Side-chain swaps in a minibinder against a Streptomyces carbohydrate-binding protein

The binder covered a patch of strands and loops, mostly near the N-terminus of a carbohydrate-binding protein from an unclassified Streptomyces. That surface mixed aromatic and aliphatic side chains with polar and charged ones. The structures and binding outcomes here were all computed, with no affinity measurements behind them.

Target sequence: MTRAENFDDYGAISLVDESKASGTAVSATADGAWLKFTDARLITGASTVTARLAGAAGTLQVRPGSPTGRLLGTAHFDGTSSPYSYDTVTAPLTGAAKGVRNVCLVLSKGLRLSTFNLGPVSGG

Starting minibinder, 93 residues: QKVKFKPIFSELGKDADGNPVFNLLLKNKKGKKYLVSVKDKDASEKEVSEFIDFIKKFFSSISDKDDEKIIKEIDFKVENQFPEFKFDLRIFQ

The two are predicted to dock like this:
Amino acid sequence: MTRAENFDDYGAISLVDESKASGTAVSATADGAWLKFTDARLITGASTVTARLAGAAGTLQVRPGSPTGRLLGTAHFDGTSSPYSYDTVTAPLTGAAKGVRNVCLVLSKGLRLSTFNLGPVSGG
Amino acid sequence: QKVKFKPIFSELGKDADGNPVFNLLLKNKKGKKYLVSVKDKDASEKEVSEFIDFIKKFFSSISDKDDEKIIKEIDFKVENQFPEFKFDLRIFQ
């Protein structure tokens, strides 16, 4: 599980309170907002993304290397009635090319992301 | 030996009540990240900037210490040099 505010690089985001009581989340201030995480362990063997989201309906895309990298998958979010009400969404991912060391999340405007997980799925 | 922190992100944002919050995300050479959030309703923009520069300088000069020692040292320095500021420090990994 990865905190969204624990990013290594960014575009078009702000930090917001996750709840009125405590916590931090990342808010997308425009379509195409993005976060980069350089921990290769996050993307290695990943076949799903799970994201805890609030706010406006939209999408979260997973891309390797850069915010314009090959689309690995898209999580669809129906929105919530409040910026402090969170739902969890999950989407399948196509595997990243060998040697990829970075993962980017690309967000539509108005999404708030608190945490995400890039999980392996046993290929049996 | 000194392990310098590199600023990744900074912004003057707002909390859930609409009050100004200055956020500063820092990363050391080992990849460990620290998020500093500063709130003070009465401080000027210049005073907030001076506090943030102090925080950046502190993290640029700190060595390979464990997190508890880092927290104790910065709490002591802030209490002595900037007692009017309230900040929150979060450590990742």
């Amino acid at each position: 599980m990865t905190r969204a505010e624990n990013f290594d690089d960014y575009g078009a985001i702000s930090l917001v309170d996750e709840s009125k009581a405590s916590g931090t989340a990342v808010s997308a201030t425009a379509d195409g907002a993005w976060l980069k995480f350089t921990d290769a362990r996050l993307i290695t063997g990943a076949s799903t993304v799970t994201a805890r989201l609030a706010g406006a309906a939209g999408t979260l895309q997973v891309r390797p290397g850069s915010p314009t990298g090959r689309l690995l998958g898209t999580a669809h979010f129906d929105g919530t009635s409040s910026p402090y009400s969170y739902d969890t969404v999950t989407a399948p991912l196509t595997g990243a090319a060998k040697g990829v060391r970075n993962v980017c999340l690309v967000l539509s405007k108005g999404l708030r992301l608190s945490t995400f997980n890039l999980g392996p799925v046993s290929g049996g | 030996q000194k392990v310098k922190f590199k600023p990744i992100f900074s912004e003057l944002g707002k909390d859930a009540d609409g009050n100004p919050v200055f956020n500063l995300l820092l990363k050391n050479k080992k990849g460990k990240k620290y998020l500093v959030s500063v709130k003070d309703k009465d401080a000027s923009e210049k005073e907030v900037s001076e506090f943030i520069d102090f925080i950046k300088k502190f993290f640029s000069s700190i060595s390979d210490k464990d997190d508890e020692k880092i927290i104790k040292e910065i709490d002591f320095k802030v209490e002595n040099q900037f007692p009017e500021f309230k900040f929150d420090l979060r450590i990742f990994q």

A script chose the swaps, all in the binder, and each trial was compared with the best design so far, which I call the template.

Trial 1 was F9V/L35F/R90N. Phe9, in the binder's first strand, lay against target Phe7, Tyr10, Ile13 and Leu15, and Leu35, in the third, also touched Leu15. Arg90, in the fourth, formed a salt bridge with target Glu5 and a hydrogen bond with Thr24, close to the like-charged Arg3. Variant versus template, the predicted binding advantage went to the template by a wide margin. No reliable pose emerged. Valine may have covered too little of the hydrophobic patch, and asparagine could not form a salt bridge, but no swap could be singled out.

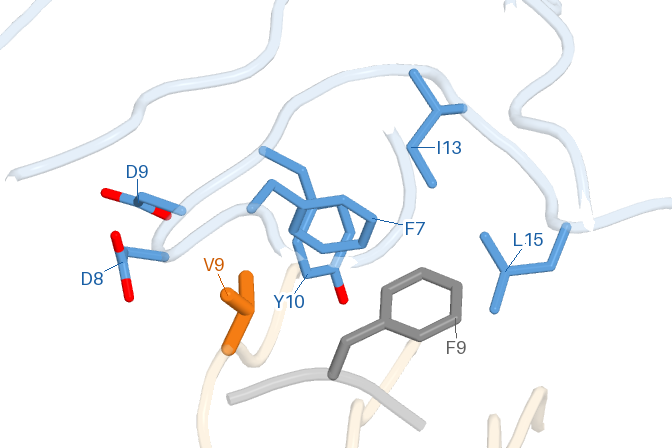
F9V near target Phe7, Tyr10, Ile13 and Leu15, with the old side chain gray, the new one orange and target residues blue. Dashes in these pictures mark polar contacts in a single prediction; only those that persist from model to model count as bonds in the text.

Trial 2, E11D/D15S, changed the first strand. Glu11 hydrogen-bonded to target Ser14 and the backbone of Leu15, also resting against Ser14, while binder Asp15 only grazed target Asp17. The predicted change in binding was essentially nil, and the template stayed. The shorter Asp11 kept the backbone bond but lost Ser14, and Ser15 still grazed Asp17. The Ser14 contact was perhaps dispensable, unless one swap offset the other.

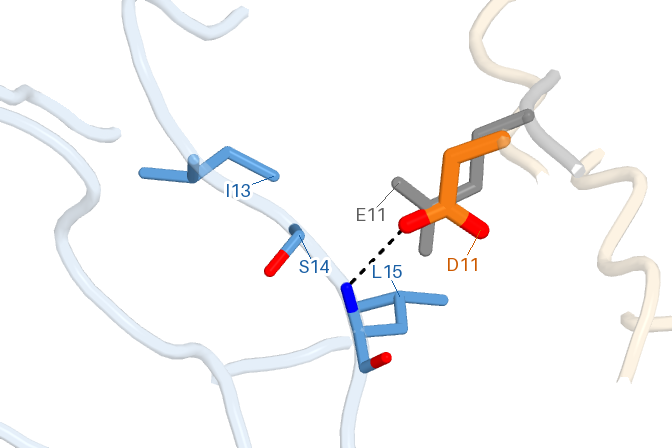
E11D beside target Ile13, Ser14 and Leu15.

Trial 3 combined N23Q/K27H/F92M. In the second strand, Asn23 touched target Leu15 and Lys27 paired with target Asp8. Phe92, in the binder's tail, lay on target Arg3, Glu5 and Asn6. With these swaps, the models suggested, binding would probably be badly compromised. The variant could not be placed with confidence. Histidine is shorter than lysine and mostly neutral, so a lost salt bridge was one plausible cause.

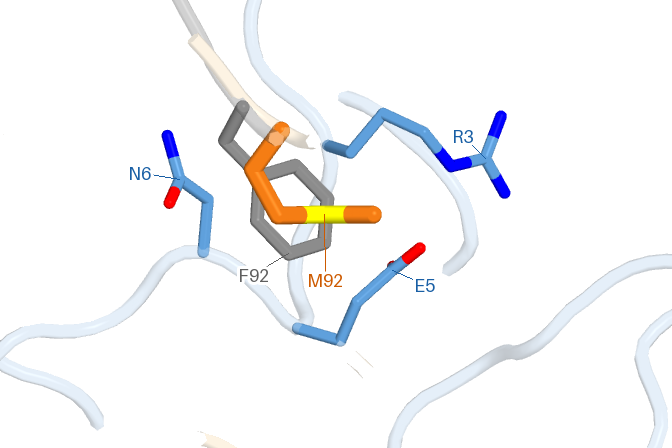
F92M beside target Arg3, Glu5 and Asn6.

Trial 4 was K33L/R90K. Lys33, in the third strand, hydrogen-bonded to target Asn6, leaned on Asn6 and Phe7, and formed a salt bridge with Asp8. Arg90 reached target Glu5 and Thr24. The likely effect, as modelled, was much weaker binding, with no dependable pose. Leucine offered neither charge nor a hydrogen-bonding group, and lysine lacked arginine's broad guanidinium, so either could have been responsible.

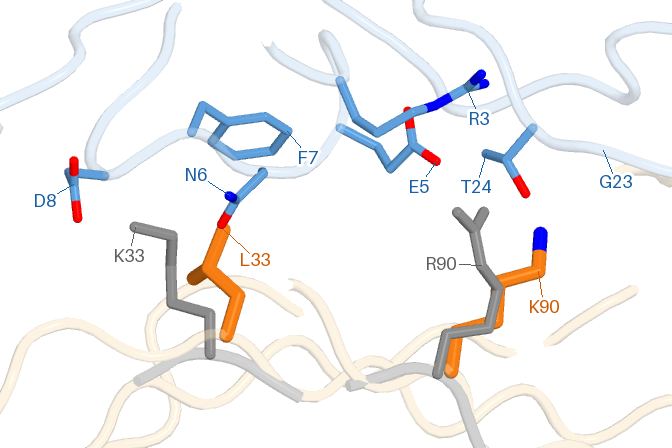
R90K and K33L laid onto the earlier design's pose, near target Glu5, Asn6, Phe7, Asp8 and Thr24.

Trial 5, K39R/E47T, involved a loop lysine and a helix glutamate, neither in steady contact with the target. The variant's predicted grip tightened, and it became the template. Arg39 now formed a salt bridge with target Asp17, while Thr47 made no lasting contact. Arginine's longer reach and flat, hydrogen-bonding tip suit a carboxylate, which made it the likelier contributor, though it was not tested alone.

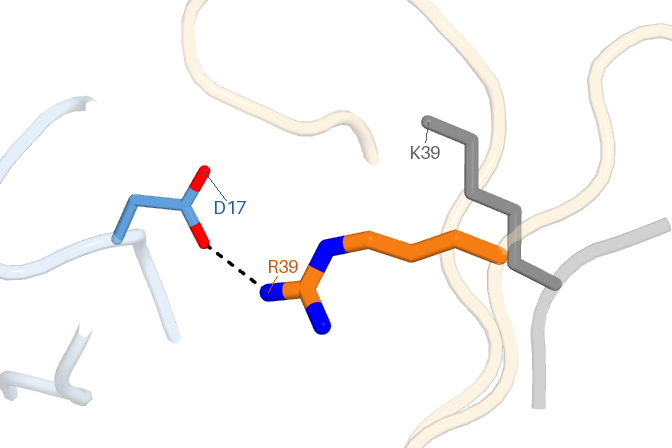
K39R with target Asp17.

Trial 6 was F9R/N23G/L25I. Phe9 covered the target's hydrophobic patch, flanked by Asn23 on target Leu15 and the second strand's Leu25 on target Phe7. The variant was predicted to bind far worse, and its position on the target was uncertain. Putting a charge among nonpolar residues while removing a neighbouring side chain probably spoiled the packing.

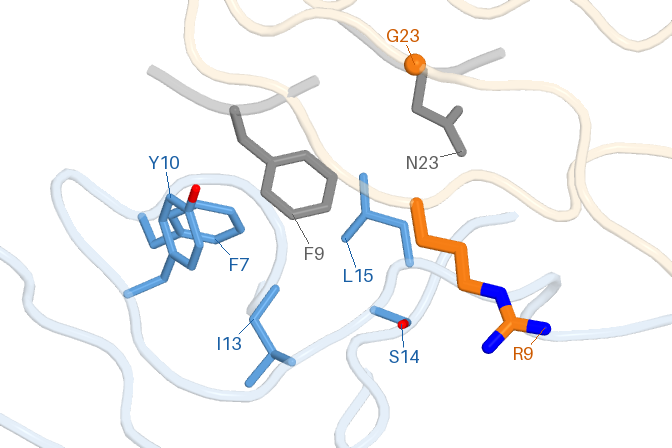
F9R and N23G laid onto the earlier design's pose, near target Phe7, Tyr10, Ile13 and Leu15.

Trial 7 was F9N/E11L/R90K. Phe9 sat on the same patch, Glu11 bonded to target Ser14 and the Leu15 backbone, and Arg90 paired with target Glu5. In computed binding, the template held a large advantage. The variant found no convincing pose. Its swaps put a polar group against nonpolar surface and a nonpolar group where hydrogen bonds had been, both plausible mismatches.

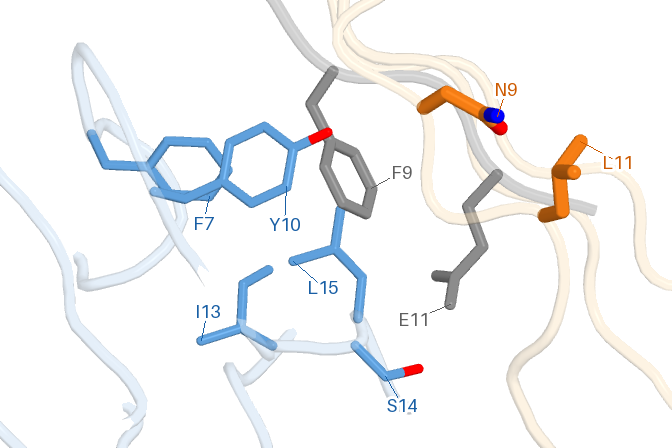
F9N and E11L near target Phe7, Tyr10, Ile13, Ser14 and Leu15.

Trial 8 was L25I/F92L/Q93N. Leu25 touched target Phe7, Phe92 lay on target Arg3, Glu5 and Asn6, and the terminal Gln93 had no steady partner. The predicted change in binding was an increase, so all three swaps entered the template. Ile25 stayed on Phe7. Leu92 left Arg3, kept Glu5 and Asn6, and gained a hydrogen bond from its backbone to Asn6, which Asn93 just brushed. Binder Ile8 lost its contact with target Phe7. The smaller leucine may have let the tail settle better, though the credit belonged to the set.

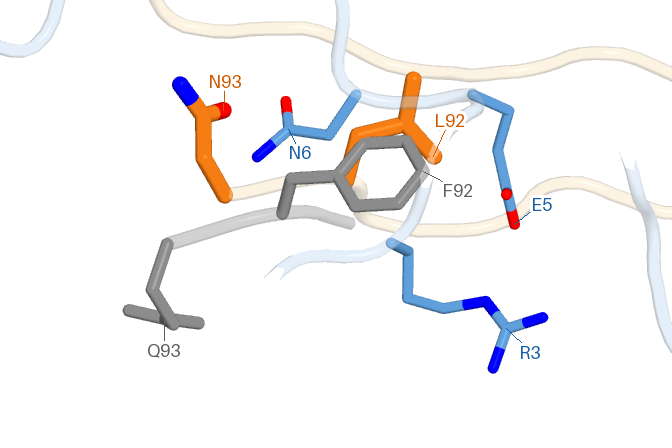
F92L and Q93N beside target Arg3, Glu5 and Asn6.

Trial 9 was D15S/K33L/N93Q. Binder Asp15 sat near the like-charged target Asp17, Lys33 bonded to target Asn6 and Asp8, and Asn93 brushed Asn6. If these swaps were made, binding was expected to be severely compromised. Leu33 still rested on Asn6 but had lost the hydrogen bond and salt bridge. Ser15 and Gln93 made only glancing contacts, and Ile25 picked up target Leu15. Since D15S had been tolerated in trial 2 and Gln93 was the original residue, losing the lysine looked like the main cost, consistent with trial 4.

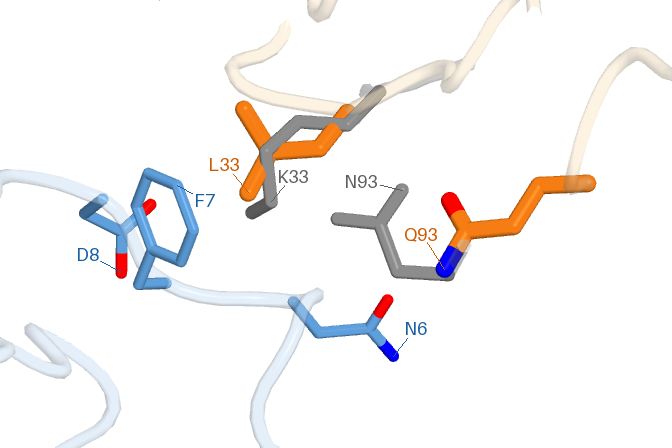
K33L and N93Q near target Asn6, Phe7 and Asp8.

Trial 10 was F9L/R39Y/L92A. Phe9 covered the hydrophobic patch, Arg39 paired with target Asp17, and Leu92 sat on target Glu5 and Asn6. The likely effect on modelled binding was a sharp weakening. No trustworthy pose was found. Two packing side chains shrank and a charge disappeared together, so this did not show whether leucine alone could replace Phe9.

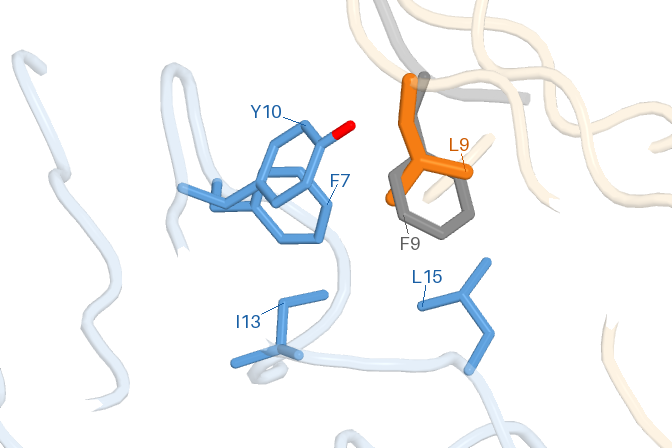
F9L with target Phe7, Tyr10, Ile13 and Leu15.

Trial 11, Q1G, changed the binder's first residue, which had no steady contact with the target. The computed grip loosened, and the template was kept. Gly1 made no steady contact either, so the interface offered no explanation.

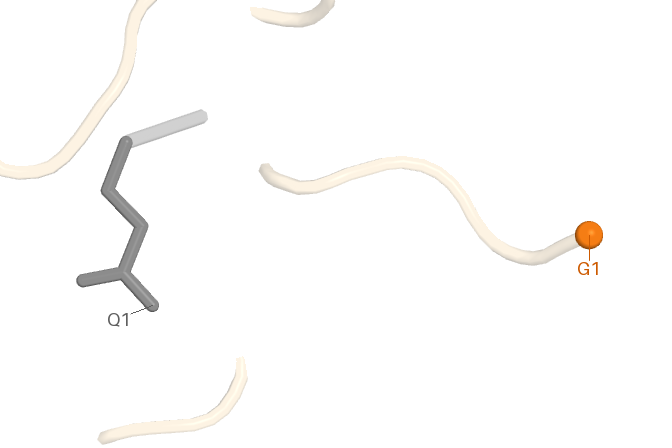
Q1G, with the old binder laid onto the new pose and no target residue close enough to draw.

Trial 12 was F9I/E11D/R90V. Phe9 lay on the hydrophobic patch, Glu11 bonded to target Ser14 and the Leu15 backbone, and Arg90 to target Glu5 and Thr24. This variant was expected to bind much worse, and it had no well-defined pose. E11D had been tolerated earlier, so suspicion fell on the lost aromatic ring and the lost arginine.

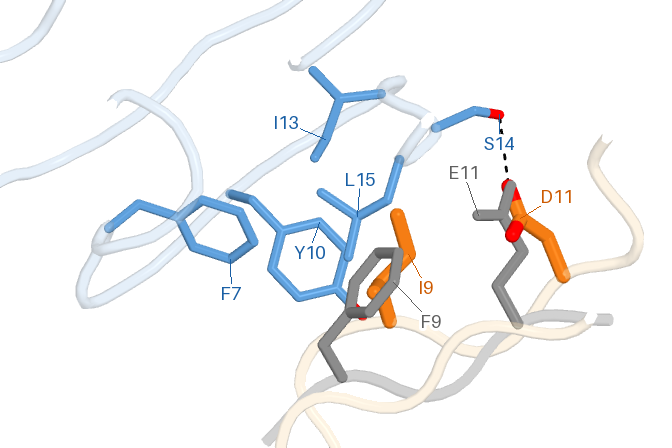
F9I and E11D near target Phe7, Tyr10, Ile13, Ser14 and Leu15.

Trial 13 was V38G. Val38 sat in the third strand, just before Arg39, without steadily touching the target. Against the template, the predicted advantage went to the variant, which was carried forward. Gly38 gained no contact, but binder Asp15 no longer sat close to target Asp17. A more flexible backbone may have eased that repulsion, although removing the charge in trial 2 had brought no evident gain, so the reason remained uncertain.

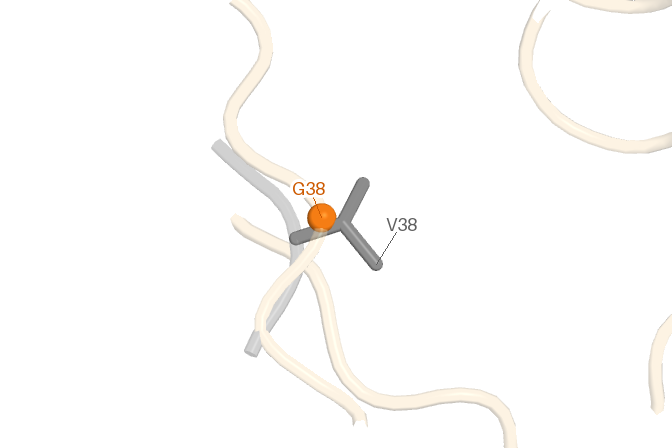
V38G, with no target residue near enough to draw.

Trial 14, K57S, replaced a helix lysine that had no stable target partner. The predicted change in binding was a decrease. Ser57 also lacked a partner, and binder Ala16 gained packing against target Asp17, which did not explain the drop. Serine's poorer helix propensity was one possible cause.

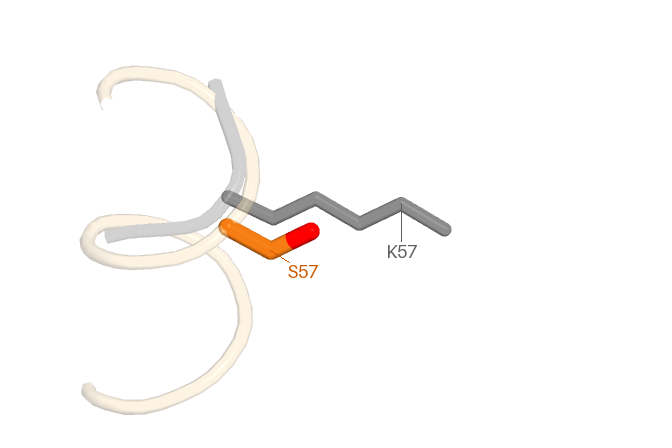
K57S, with no target residue in drawing range.

Trial 15 was E11P/L35P. Glu11 bonded to target Ser14 and the Leu15 backbone, and Leu35 rested on Leu15. By the prediction, binding would probably be heavily compromised. The complex could not be modelled confidently. Proline lacks a backbone NH and fits poorly within strands, so the pair may have distorted the binder's sheet besides removing contacts.

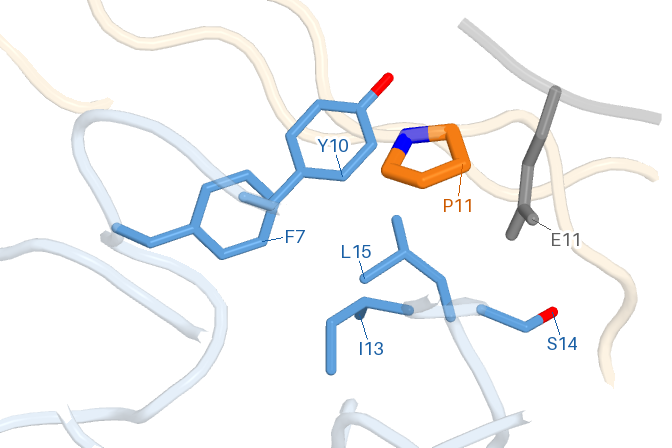
E11P near target Ile13, Ser14 and Leu15.

Trial 16, V3Y/K56E/S63T, changed two loop residues and a helix lysine, none in steady contact with the target. The likely effect in the model was weaker binding. The new residues made no steady contacts either, leaving the loss unexplained.

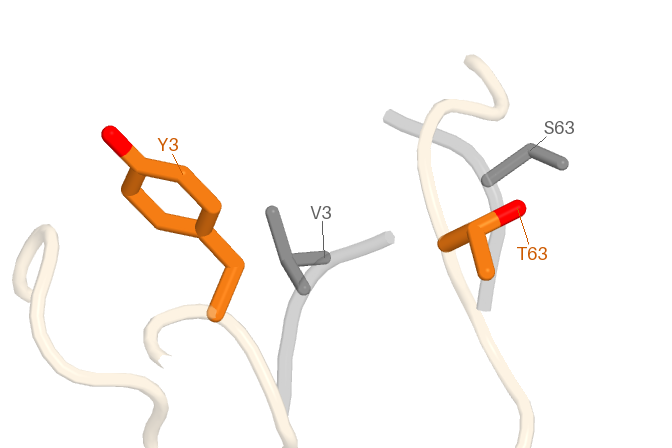
V3Y and S63T, with no target residue close enough to show.

Trial 17 was I25M/R90F. Ile25 lay on target Phe7, and Arg90 bonded to target Glu5 and Thr24. The variant's predicted grip loosened greatly. Met25 kept the Phe7 contact, whereas Phe90 only skimmed Thr24, with the salt bridge and hydrogen bond gone. That pointed to the arginine, whose bonds apparently outweighed any repulsion from target Arg3.

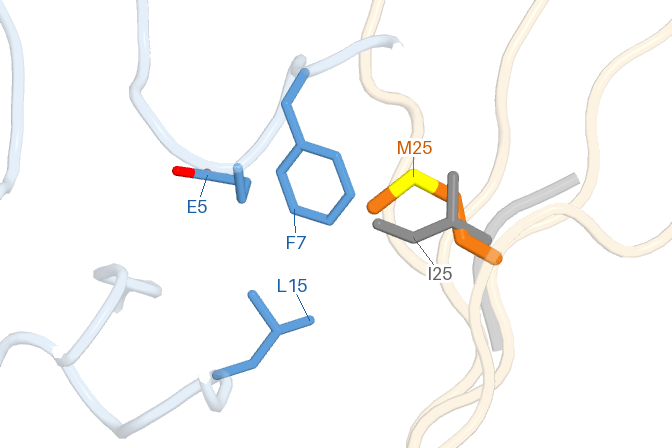
I25M near target Glu5, Phe7 and Leu15.

The best design overall came from trial 13 and carried L25I/V38G/K39R/E47T/F92L/Q93N. It was predicted to bind far better than the start, with a confidently modelled interface.

Final sequence: QKVKFKPIFSELGKDADGNPVFNLILKNKKGKKYLVSGRDKDASEKTVSEFIDFIKKFFSSISDKDDEKIIKEIDFKVENQFPEFKFDLRILN

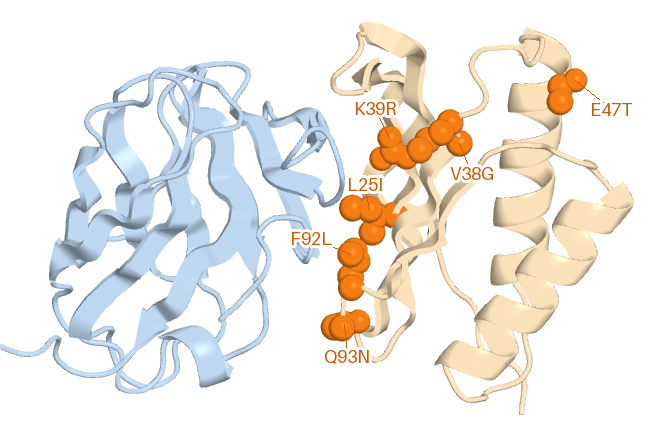
The final complex, with the target pale blue, the binder pale orange and side chains differing from the start as orange spheres.

For this target, the predictions favored a nonpolar centre with charged partners around it. Binder Phe9 covered target Phe7, Tyr10, Ile13 and Leu15, supported by Ile25, Leu35 and Asn23. Around them, binder Lys27 and Lys33 met target Asp8, Arg39 met Asp17, and Arg90 met Glu5 and Thr24. Binder position 11 suited an acidic side chain bonding to the target's Leu15 backbone, while Ala16 and Leu92 supplied backbone hydrogen bonds to target Asp17 and Asn6. Glycine was favored at binder position 38.

The predictions argued against replacing binder Phe9, Lys33 or Arg90, and against prolines in the contacting strands, although those swaps always came with others. They also argued against treating residues outside the interface as free to change, since such swaps moved predicted binding in both directions.